Reading a Designed Interface on Riboflavin Kinase

The target is riboflavin kinase from Archaea, the enzyme that phosphorylates riboflavin to make FMN; the chain shown may be one domain of it.

Target sequence: MVGFPSIVQRGLLALSRVGGCQRSDCSSRCAYLSSIHDKSPAMSIPSGCSTCCFAPLQTVMSERLLGRSMRIHGIVSSGLGRAHIFMSQEHYQNQFKTIIGKGAWPGTLNIKVEGESLIQYKKLRVSAGLEEGEGSDIELHRVKGFDRDGVSFGGATAFLATIESKESIHDCAVLIPDLTRHEDVVEVIADVFLRESCSLVDGDMVSIVLE

The site mixes surfaces. Target helices supply R82, H84, I85 and S88, strands supply R148, V151 and F153, and loops supply Q89, W105 and P106. It is partly greasy, partly aromatic and partly charged. Against it sits a 74-residue minibinder, which meets the target mainly through its third, fourth and fifth helices and the loops beside them.

Starting binder sequence: MTIKEAILEAIEKEPEFKEDYEEILKEHDKFDQEKVEKETQKYIDHGFSKVSALQIWLAQNGVPLPNSFIVYWN

Modelled complex:
Amino acid sequence: MVGFPSIVQRGLLALSRVGGCQRSDCSSRCAYLSSIHDKSPAMSIPSGCSTCCFAPLQTVMSERLLGRSMRIHGIVSSGLGRAHIFMSQEHYQNQFKTIIGKGAWPGTLNIKVEGESLIQYKKLRVSAGLEEGEGSDIELHRVKGFDRDGVSFGGATAFLATIESKESIHDCAVLIPDLTRHEDVVEVIADVFLRESCSLVDGDMVSIVLE
Amino acid sequence: MTIKEAILEAIEKEPEFKEDYEEILKEHDKFDQEKVEKETQKYIDHGFSKVSALQIWLAQNGVPLPNSFIVYWN
Repeated sequence: MVGFPSIVQRGLLALSRVGGCQRSDCSSRCAYLSSIHDKSPAMSIPSGCSTCCFAPLQTVMSERLLGRSMRIHGIVSSGLGRAHIFMSQEHYQNQFKTIIGKGAWPGTLNIKVEGESLIQYKKLRVSAGLEEGEGSDIELHRVKGFDRDGVSFGGATAFLATIESKESIHDCAVLIPDLTRHEDVVEVIADVFLRESCSLVDGDMVSIVLE
Repeated sequence: MTIKEAILEAIEKEPEFKEDYEEILKEHDKFDQEKVEKETQKYIDHGFSKVSALQIWLAQNGVPLPNSFIVYWN
């Protein structure tokens, strides 16, 4: 199957025909690639075509078609060691069971971000109500706070995600507490201890993919 | 080092939480110590301090942490 989607090549990628091509000679080459995409497991693009319209057009279509996709890159870091206090509470754990399908490991994985990844993360912080500016279309899930003995404890905003490393991919969530003091540290929760499951140590690079 | 000794050390490092740590120790003493040591070991093996492992265990076993600990997320 290819296709597609095609792009890929589909077009090569698939190579599907993708919108956004601006080269005057590409329409005939794109029609040709569409006509040959059928059975090849790796749809090849003639070398002249690989440079012209599929990559830029595919990028534009991928962003428009997905609408909600975000990719954040960062470095595994160590935190202050207090996340377990909140993560272990039954009130929050019951909500994590609904949001991620299972109880969460009672700790967070901290990912230091900078540059473009920090700009993208700040969109999540805007959606979580912590900053002004352009938010994100990524679906959010509220974790409600609670009151006890006249004290009000904050909630959090969760975004479902996948964490990727060189050795593994794992389902997770980005968690942004209402009372967080972090600005450039992404906290990640999952149903397992991610450092062990993904073989991570401080300094390792990871990617967080949100949809 | 035992969990009790780790709590006493934590009081020295964070004396502003002395009463909270003493409450945690009091709750710890109410449980079967063999059970507590056995069931906290998985958290210790995964890098939690003994005090943190106990805090997690207490929450999972129906003993909520003191309000002063819960106020701060990170």

Structures and outcomes alike are computed, a model's judgement of the interface and not a laboratory measurement. Each design edits the parent, the best design so far.

1. Q: What happens when helix 5 and its neighbour are trimmed? The edits are S to T at position 52, I to V at 70, Y to M at 72 and W to L at 73. In the parent, S52 hydrogen-bonds to target H84, I70 packs against F86 and F153, Y72 only grazes F86, and W73 covers F86, Y92, L175, P177 and L179.
A: The design is predicted to bind far more weakly, so the parent stays. The model finds no pose it trusts, so no new contacts can be read. A likely factor is lost greasy surface, since V70 and L73 are both smaller than what they replace.

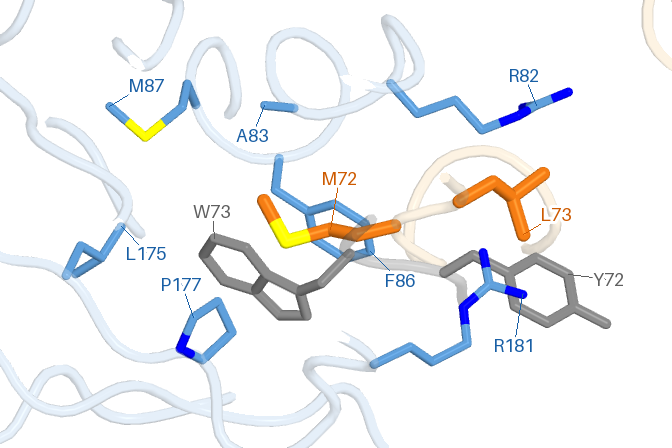
W to L at position 73 and Y to M at 72, laid onto the parent's pose near target F86, L175 and P177, with old side chains gray, new ones orange and target residues blue. The close-ups each come from a single predicted structure, whose polar contacts are dashed; the description keeps to bonds found in a majority of the models.

2. Q: Can helix 4 reach further? Here Q becomes F at position 60, I becomes L at 70 and N becomes Q at 74. Q60 has no lasting contact with the target, I70 packs on F86 and F153, and N74, in the end loop, hydrogen-bonds to T180, E187 and the backbone of R181.
A: A large predicted gain, and all three edits carry forward. F60 now packs on S88, Q93 and P106, L70 reaches I85 and Q89 as well as F86 and F153, and Q74 trades its old partners for R181. The added greasy contact probably helps, though the edits are not separated.

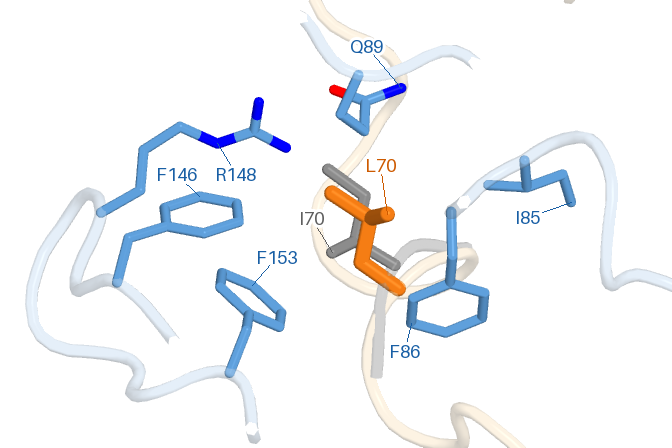
I to L at position 70, beside target I85, F86, Q89 and F153.

3. Q: What do smaller side chains on helix 4 do? The edits are F to W at position 17, Q to G at 55 and A to S at 59. F17 just brushes R82, Q55 hydrogen-bonds to H84, and A59 packs on S88.
A: The modelled interaction gets much weaker, and the parent stands. S59 gains a hydrogen bond to Q89, but G55 and W17 hold nothing steadily, and S52 and I56 also lose H84. Glycine has no side chain to offer H84, which may be part of the loss.

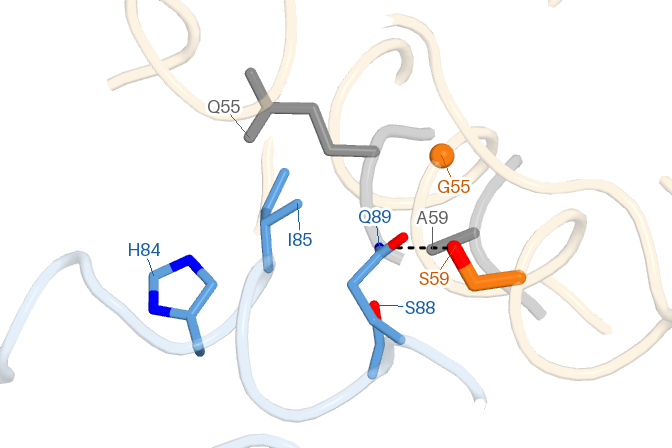
A to S at position 59 and Q to G at 55, near target H84, I85, S88 and Q89.

4. Q: Must the residues facing W105 be aromatic? Y becomes V at position 43, F becomes M at 48 and P becomes F at 64. Y43, on helix 3, packs on W105 and P106; F48, in the next loop, packs on H84 and W105; P64 lightly touches Q89 and R148.
A: The predicted effect is strongly negative, and the parent is kept. No reliable pose emerges to show new contacts. Two aromatic rings facing W105 are gone, a plausible cause, but F64 arrives at the same time.

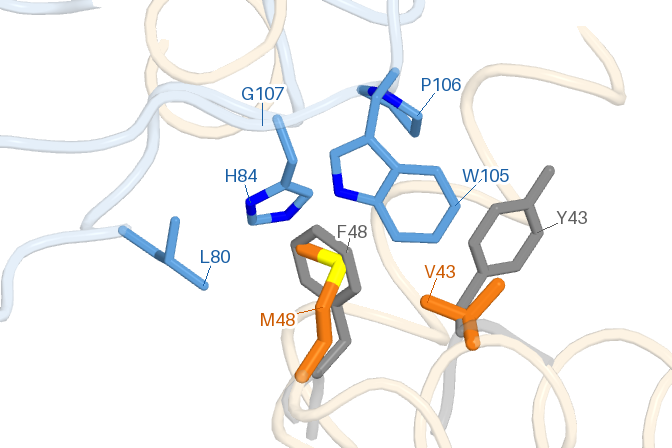
F to M at position 48 and Y to V at 43, laid onto the parent's pose by target H84, W105 and P106.

5. Q: How does the H84 patch respond to a change of polarity? The edits are E to W at position 14, F to Y at 48, S to A at 52 and Q to E at 55. E14 has no steady partner, F48 packs on H84 and W105, S52 packs on and hydrogen-bonds to H84, and Q55 hydrogen-bonds to H84.
A: This design is predicted to bind more tightly, a clear gain, and all four edits carry forward. Y48 keeps its packing and adds a hydrogen bond to the backbone of P106. A52 keeps only packing, E55 still bonds H84, and W14 touches nothing steadily. The tyrosine hydroxyl may contribute, but no single edit can claim the gain.

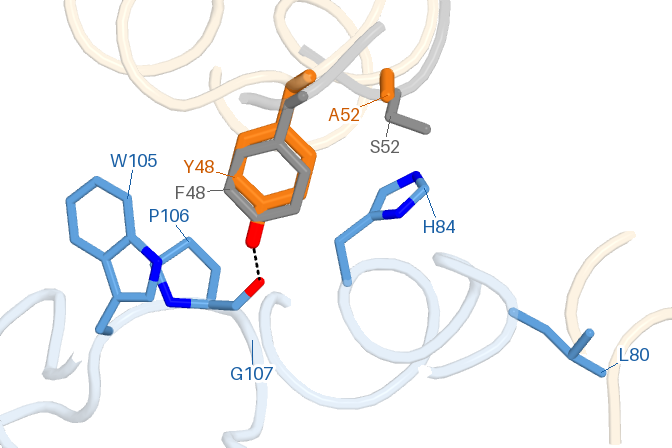
F to Y at position 48 and S to A at 52, around target H84, W105 and P106.

6. Q: What if the new hydroxyl goes and helix 5 turns polar? Y becomes F at position 48, L becomes F at 65 and L becomes N at 70. Y48 packs on H84 and W105 and bonds the P106 backbone; L65 packs on I85 and Q89, its own backbone bonding Q89 and R148; L70 packs on I85, Q89 and F153.
A: The edits are predicted to diminish binding greatly, and the parent remains. The pose shifts. F48 loses the P106 bond, F65 loses Q89, and N70 swaps I85 and Q89 for V151 and a bond to the S152 backbone. Polar asparagine probably suits the greasy pocket less well than leucine.

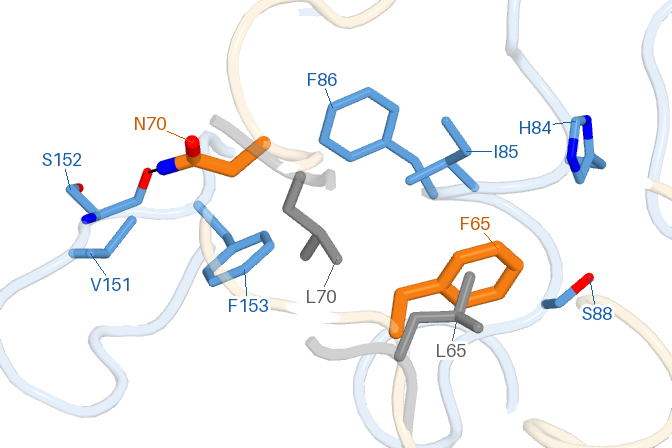
L to F at position 65 and L to N at 70, near target I85, V151, S152 and F153.

7. Q: Can extra hydrogen bonds pay for rearranged packing? P becomes S at position 64, N becomes H at 67, L becomes Y at 70 and V becomes L at 71. P64 grazes Q89 and R148, N67 bonds R148 and packs on F153, L70 packs on I85, Q89 and F153, and V71 packs on F153.
A: A large predicted loss; the parent holds. S64 bonds R148 and Y70 adds F86 and a bond to Q89, yet H67 drops R148 for V151 and the S152 backbone, and L71 leaves F153. Losing N67's hold on R148 may outweigh the new bonds.

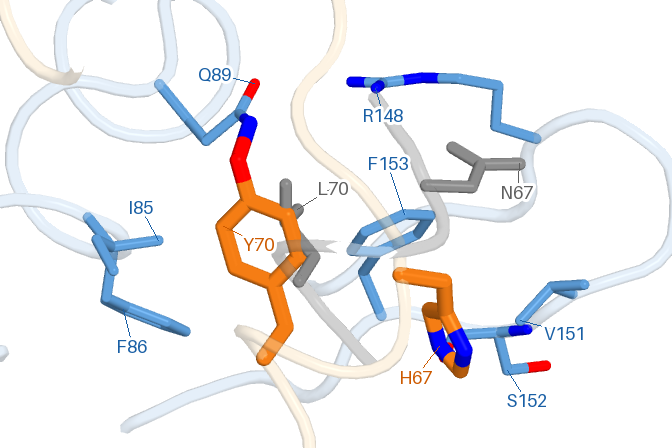
L to Y at position 70 and N to H at 67, beside target Q89, R148, S152 and F153.

8. Q: How much greasy surface can go at once? Y becomes Q at position 48, I becomes A at 56 and L becomes N at 70. Y48 covers H84 and W105, I56 packs on H84 and P106, and L70 sits on I85, Q89 and F153.
A: The modelled interaction becomes far weaker, and the parent stays. The model cannot place this binder with confidence. All three edits remove greasy or aromatic surface, which fits the loss.

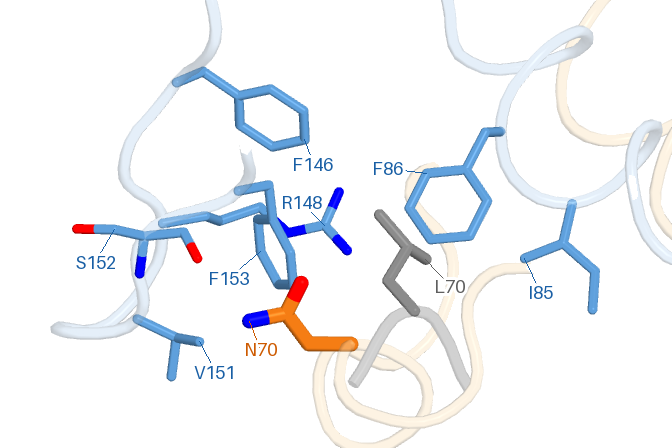
L to N at position 70, laid onto the parent's pose near target I85, R148 and F153.

9. Q: What does helix 4 do with a charge in its middle? I becomes V at position 56, A becomes R at 59, F becomes V at 60 and P becomes A at 64. I56 packs on H84 and P106, A59 on S88, and F60 on S88, Q93 and P106, while P64 has only slight contact with Q89 and R148.
A: Binding is predicted to suffer badly, so the parent is unchanged. With no dependable pose, the new contacts are unknown. Long, charged R59 may crowd the place where small alanine meets S88, and V60 lacks the ring of F60.

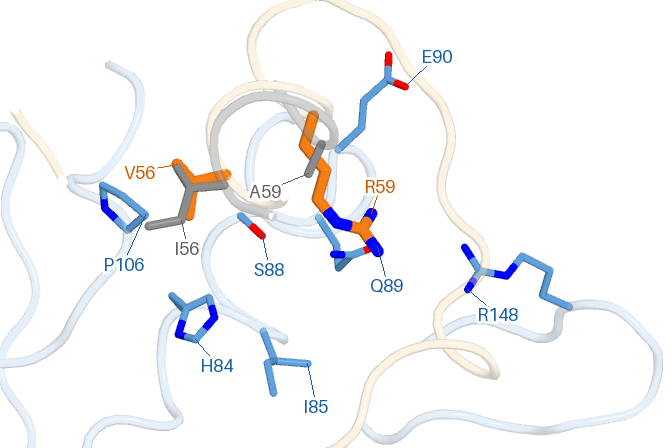
I to V at position 56 and A to R at 59, laid onto the parent's pose by target H84, S88 and P106.

10. Q: Does helix 3 need its histidine? The edits are K to W at position 42, H to I at 46, E to L at 55 and L to S at 70. K42 has no steady contact, H46 packs on W105 and F193 and hydrogen-bonds to E196, E55 bonds H84, and L70 packs on I85, Q89 and F153.
A: The predicted effect is heavily negative; the parent persists. Again no pose is trustworthy. Isoleucine cannot hydrogen-bond E196, nor can leucine bond H84, so lost polar partners are a reasonable suspicion.

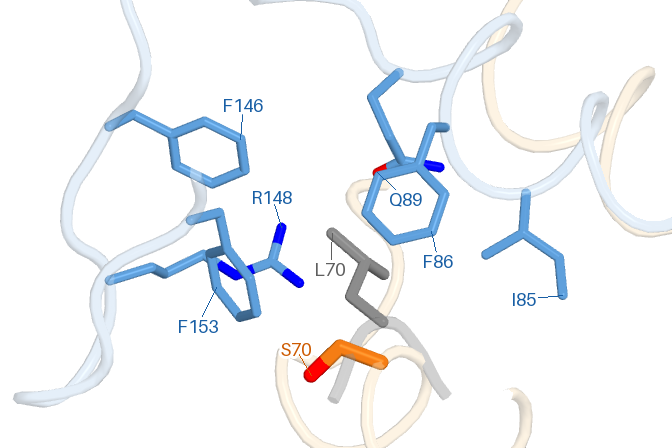
L to S at position 70, laid onto the parent's pose near target I85, Q89 and F153.

11. Q: What follows from gentler, like-for-like swaps? E becomes Q at position 55, L becomes F at 65, F becomes L at 69 and W becomes Y at 73. E55 bonds H84, L65 packs on I85 and Q89, F69 skims I85, and W73 packs on R82 and I85.
A: This design is predicted to bind far more weakly, and the parent stands. F65 and L69 keep their contacts and Y73 even adds F86, but Q55 loses H84. That one lost bond hardly explains so large a drop.

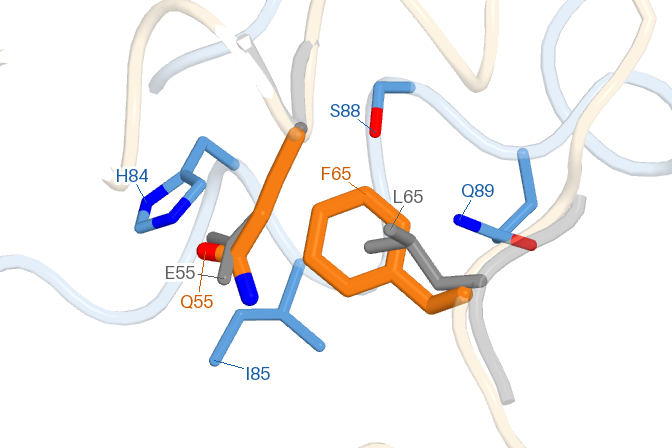
L to F at position 65 and E to Q at 55, around target H84, I85 and Q89.

12. Q: Is leucine's shape at position 70 interchangeable with isoleucine's? L becomes I there, alongside Y to T at 48 and E to Y at 55. L70 packs on I85, Q89 and F153, Y48 on H84 and W105, and E55 bonds H84.
A: A severe predicted loss, and the parent is retained. No convincing pose is found. Threonine lacks the ring that faces W105, a likely contributor; the isoleucine cannot be judged alone.

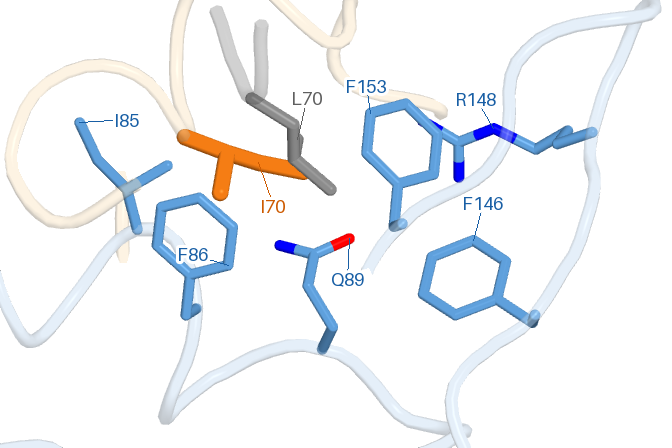
L to I at position 70, laid onto the parent's pose beside target I85, Q89 and F153.

13. Q: Can the loop before helix 5 turn polar? L becomes Q at position 65, with K to Q at 42, A to F at 52 and P to L at 66. L65 packs on I85 and Q89, A52 packs on H84, P66 barely reaches R148, and K42 touches nothing steadily.
A: The design is predicted to lose much of its binding, leaving the parent in place. The model commits to no pose. Polar Q65 suits greasy I85 poorly, and bulky F52 may crowd H84.

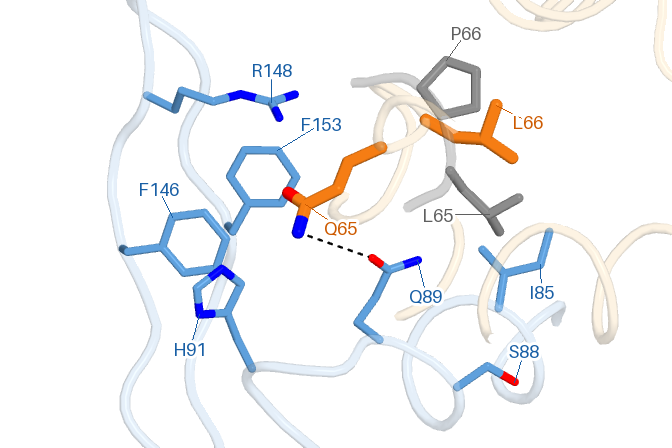
L to Q at position 65 and P to L at 66, near target I85, Q89 and R148.

14. Q: What if N67 turns greasy while helix 4 turns acidic? The edits are A to D at position 52, E to Q at 55, N to L at 67 and Q to N at 74. A52 packs on H84, E55 bonds H84, N67 bonds R148 and packs on F153, and Q74 packs on L179.
A: The modelled interaction gets much weaker; the parent stays. D52 gains a bond to H84, but Q55 leaves H84 for I85. L67 still packs on R148 and F153 but cannot hydrogen-bond through its side chain, a probable cost. N74 moves to R181 and the backbone of R82.

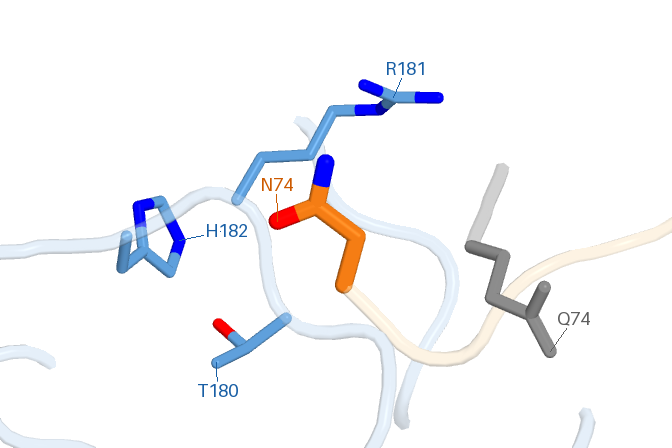
Q to N at position 74, with the old binder laid onto the new pose near target T180, R181 and H182.

15. Q: How does the site take new charges? Y becomes R at position 43, F becomes D at 60 and L becomes A at 70. Y43 packs on W105 and P106, F60 on S88, Q93 and P106, and L70 on I85, Q89 and F153.
A: A large loss is predicted, and the parent is kept. No firm pose results. Charged D60 and small A70 both give up greasy contact, which is the likeliest reading.

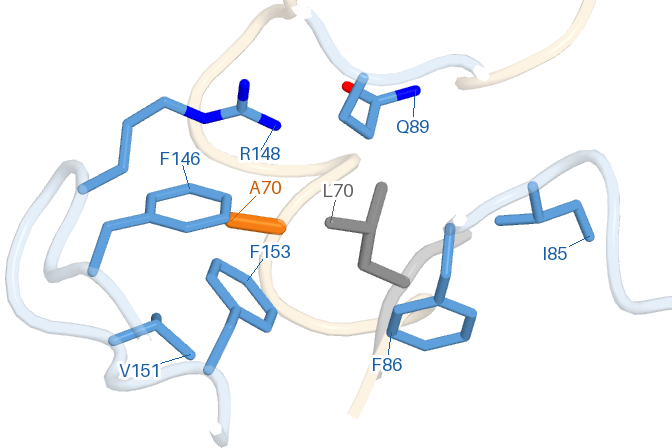
L to A at position 70, laid onto the parent's pose by target I85, F86 and F153.

16. Q: Does F60 matter once the parent has it? F goes back to Q at position 60, with N to Y at 67, W to F at 73 and Q to N at 74. F60 packs on S88, Q93 and P106, N67 bonds R148, W73 packs on R82 and I85, and Q74 packs on L179.
A: The edits are predicted to weaken binding greatly, so the parent stands. Q60 touches nothing steadily, and Y67 packs on V151 and F153 without bonding R148. F73 and N74 keep their contacts, so the losses at 60 and 67 look more telling.

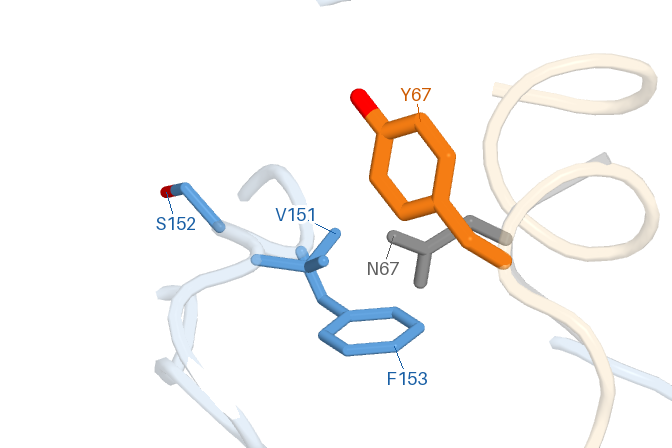
N to Y at position 67, with the old binder laid onto the new pose near target V151, S152 and F153.

17. Q: Can arginine stand in for histidine beside E196? H becomes R at position 46, E becomes S at 55 and N becomes D at 67. H46 packs on W105 and F193 and bonds E196, E55 bonds H84, and N67 bonds R148.
A: Despite the opposite charges of arginine and E196, the predicted effect is strongly negative, and the parent remains. The pose is too uncertain to show why, and the contacts offer no explanation.

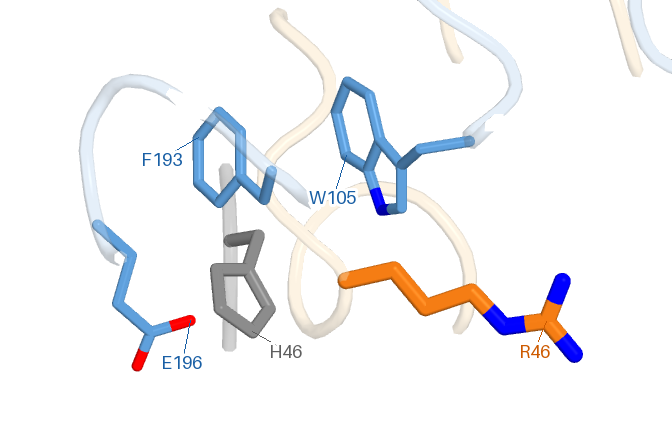
H to R at position 46, beside target W105, F193 and E196.

18. Q: What does an acid at position 59 find? A becomes E there, with L to M at 65 and Q to V at 74. A59 packs on S88, L65 packs on I85 and Q89, and Q74 packs on L179.
A: Binding is predicted to weaken greatly, and the parent stays. E59 packs on S88 and Q89 and bonds Q89, while M65 loses Q89 and V74 only skims its neighbours. The contacts do not account for so large a loss.

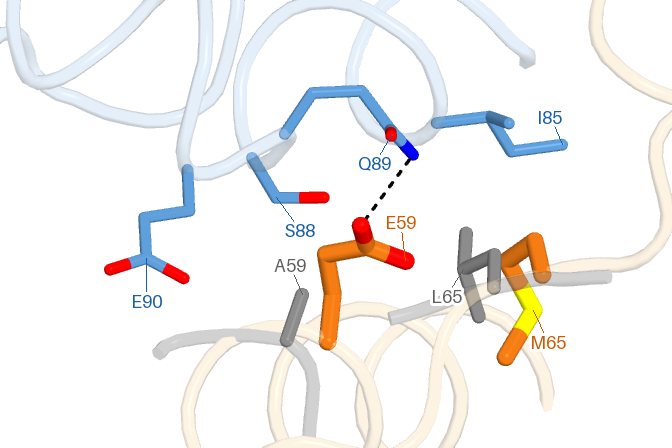
L to M at position 65 and A to E at 59, near target I85, S88 and Q89.

The overall best is therefore design 5, which carries the edits of designs 2 and 5 and is predicted to bind far more tightly than the start.

Final binder sequence: MTIKEAILEAIEKWPEFKEDYEEILKEHDKFDQEKVEKETQKYIDHGYSKVAALEIWLAFNGVPLPNSFLVYWQ

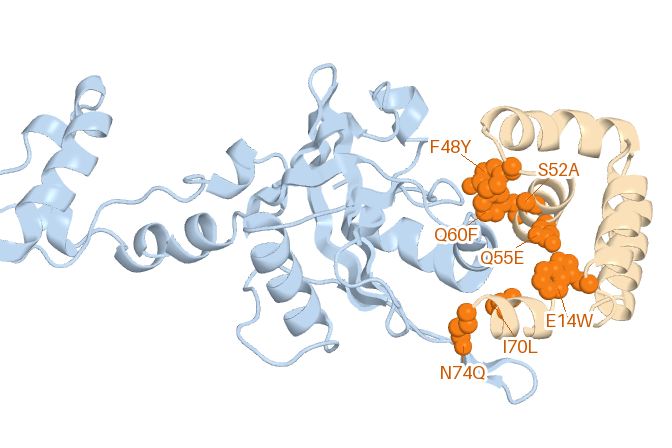
The whole final complex, with the target pale blue, the binder pale orange and the side chains that differ from the start shown as orange spheres.

What does this target want from a binder? The predictions favor aromatic rings at Y43 and Y48 facing W105, with H46 between W105 and E196. Around H84 they favor small A52, greasy I56 and a hydrogen-bonding side chain at 55, where E is the current choice. Small A59 and aromatic F60 suit S88 and its neighbours. Leucine at 65 and 70 suits I85, Q89 and F153, N67 holds R148, and W73 covers R82 and I85.

Avoid putting polar, charged or much smaller residues where the binder meets greasy surface, and avoid giving up the bonds to H84 and R148. An extra hydrogen bond is no guarantee: several designs gain one and are still predicted to bind worse. Keep some doubt, too. Every design changes several positions at once, so these lessons describe sets of edits, not proven effects of single residues.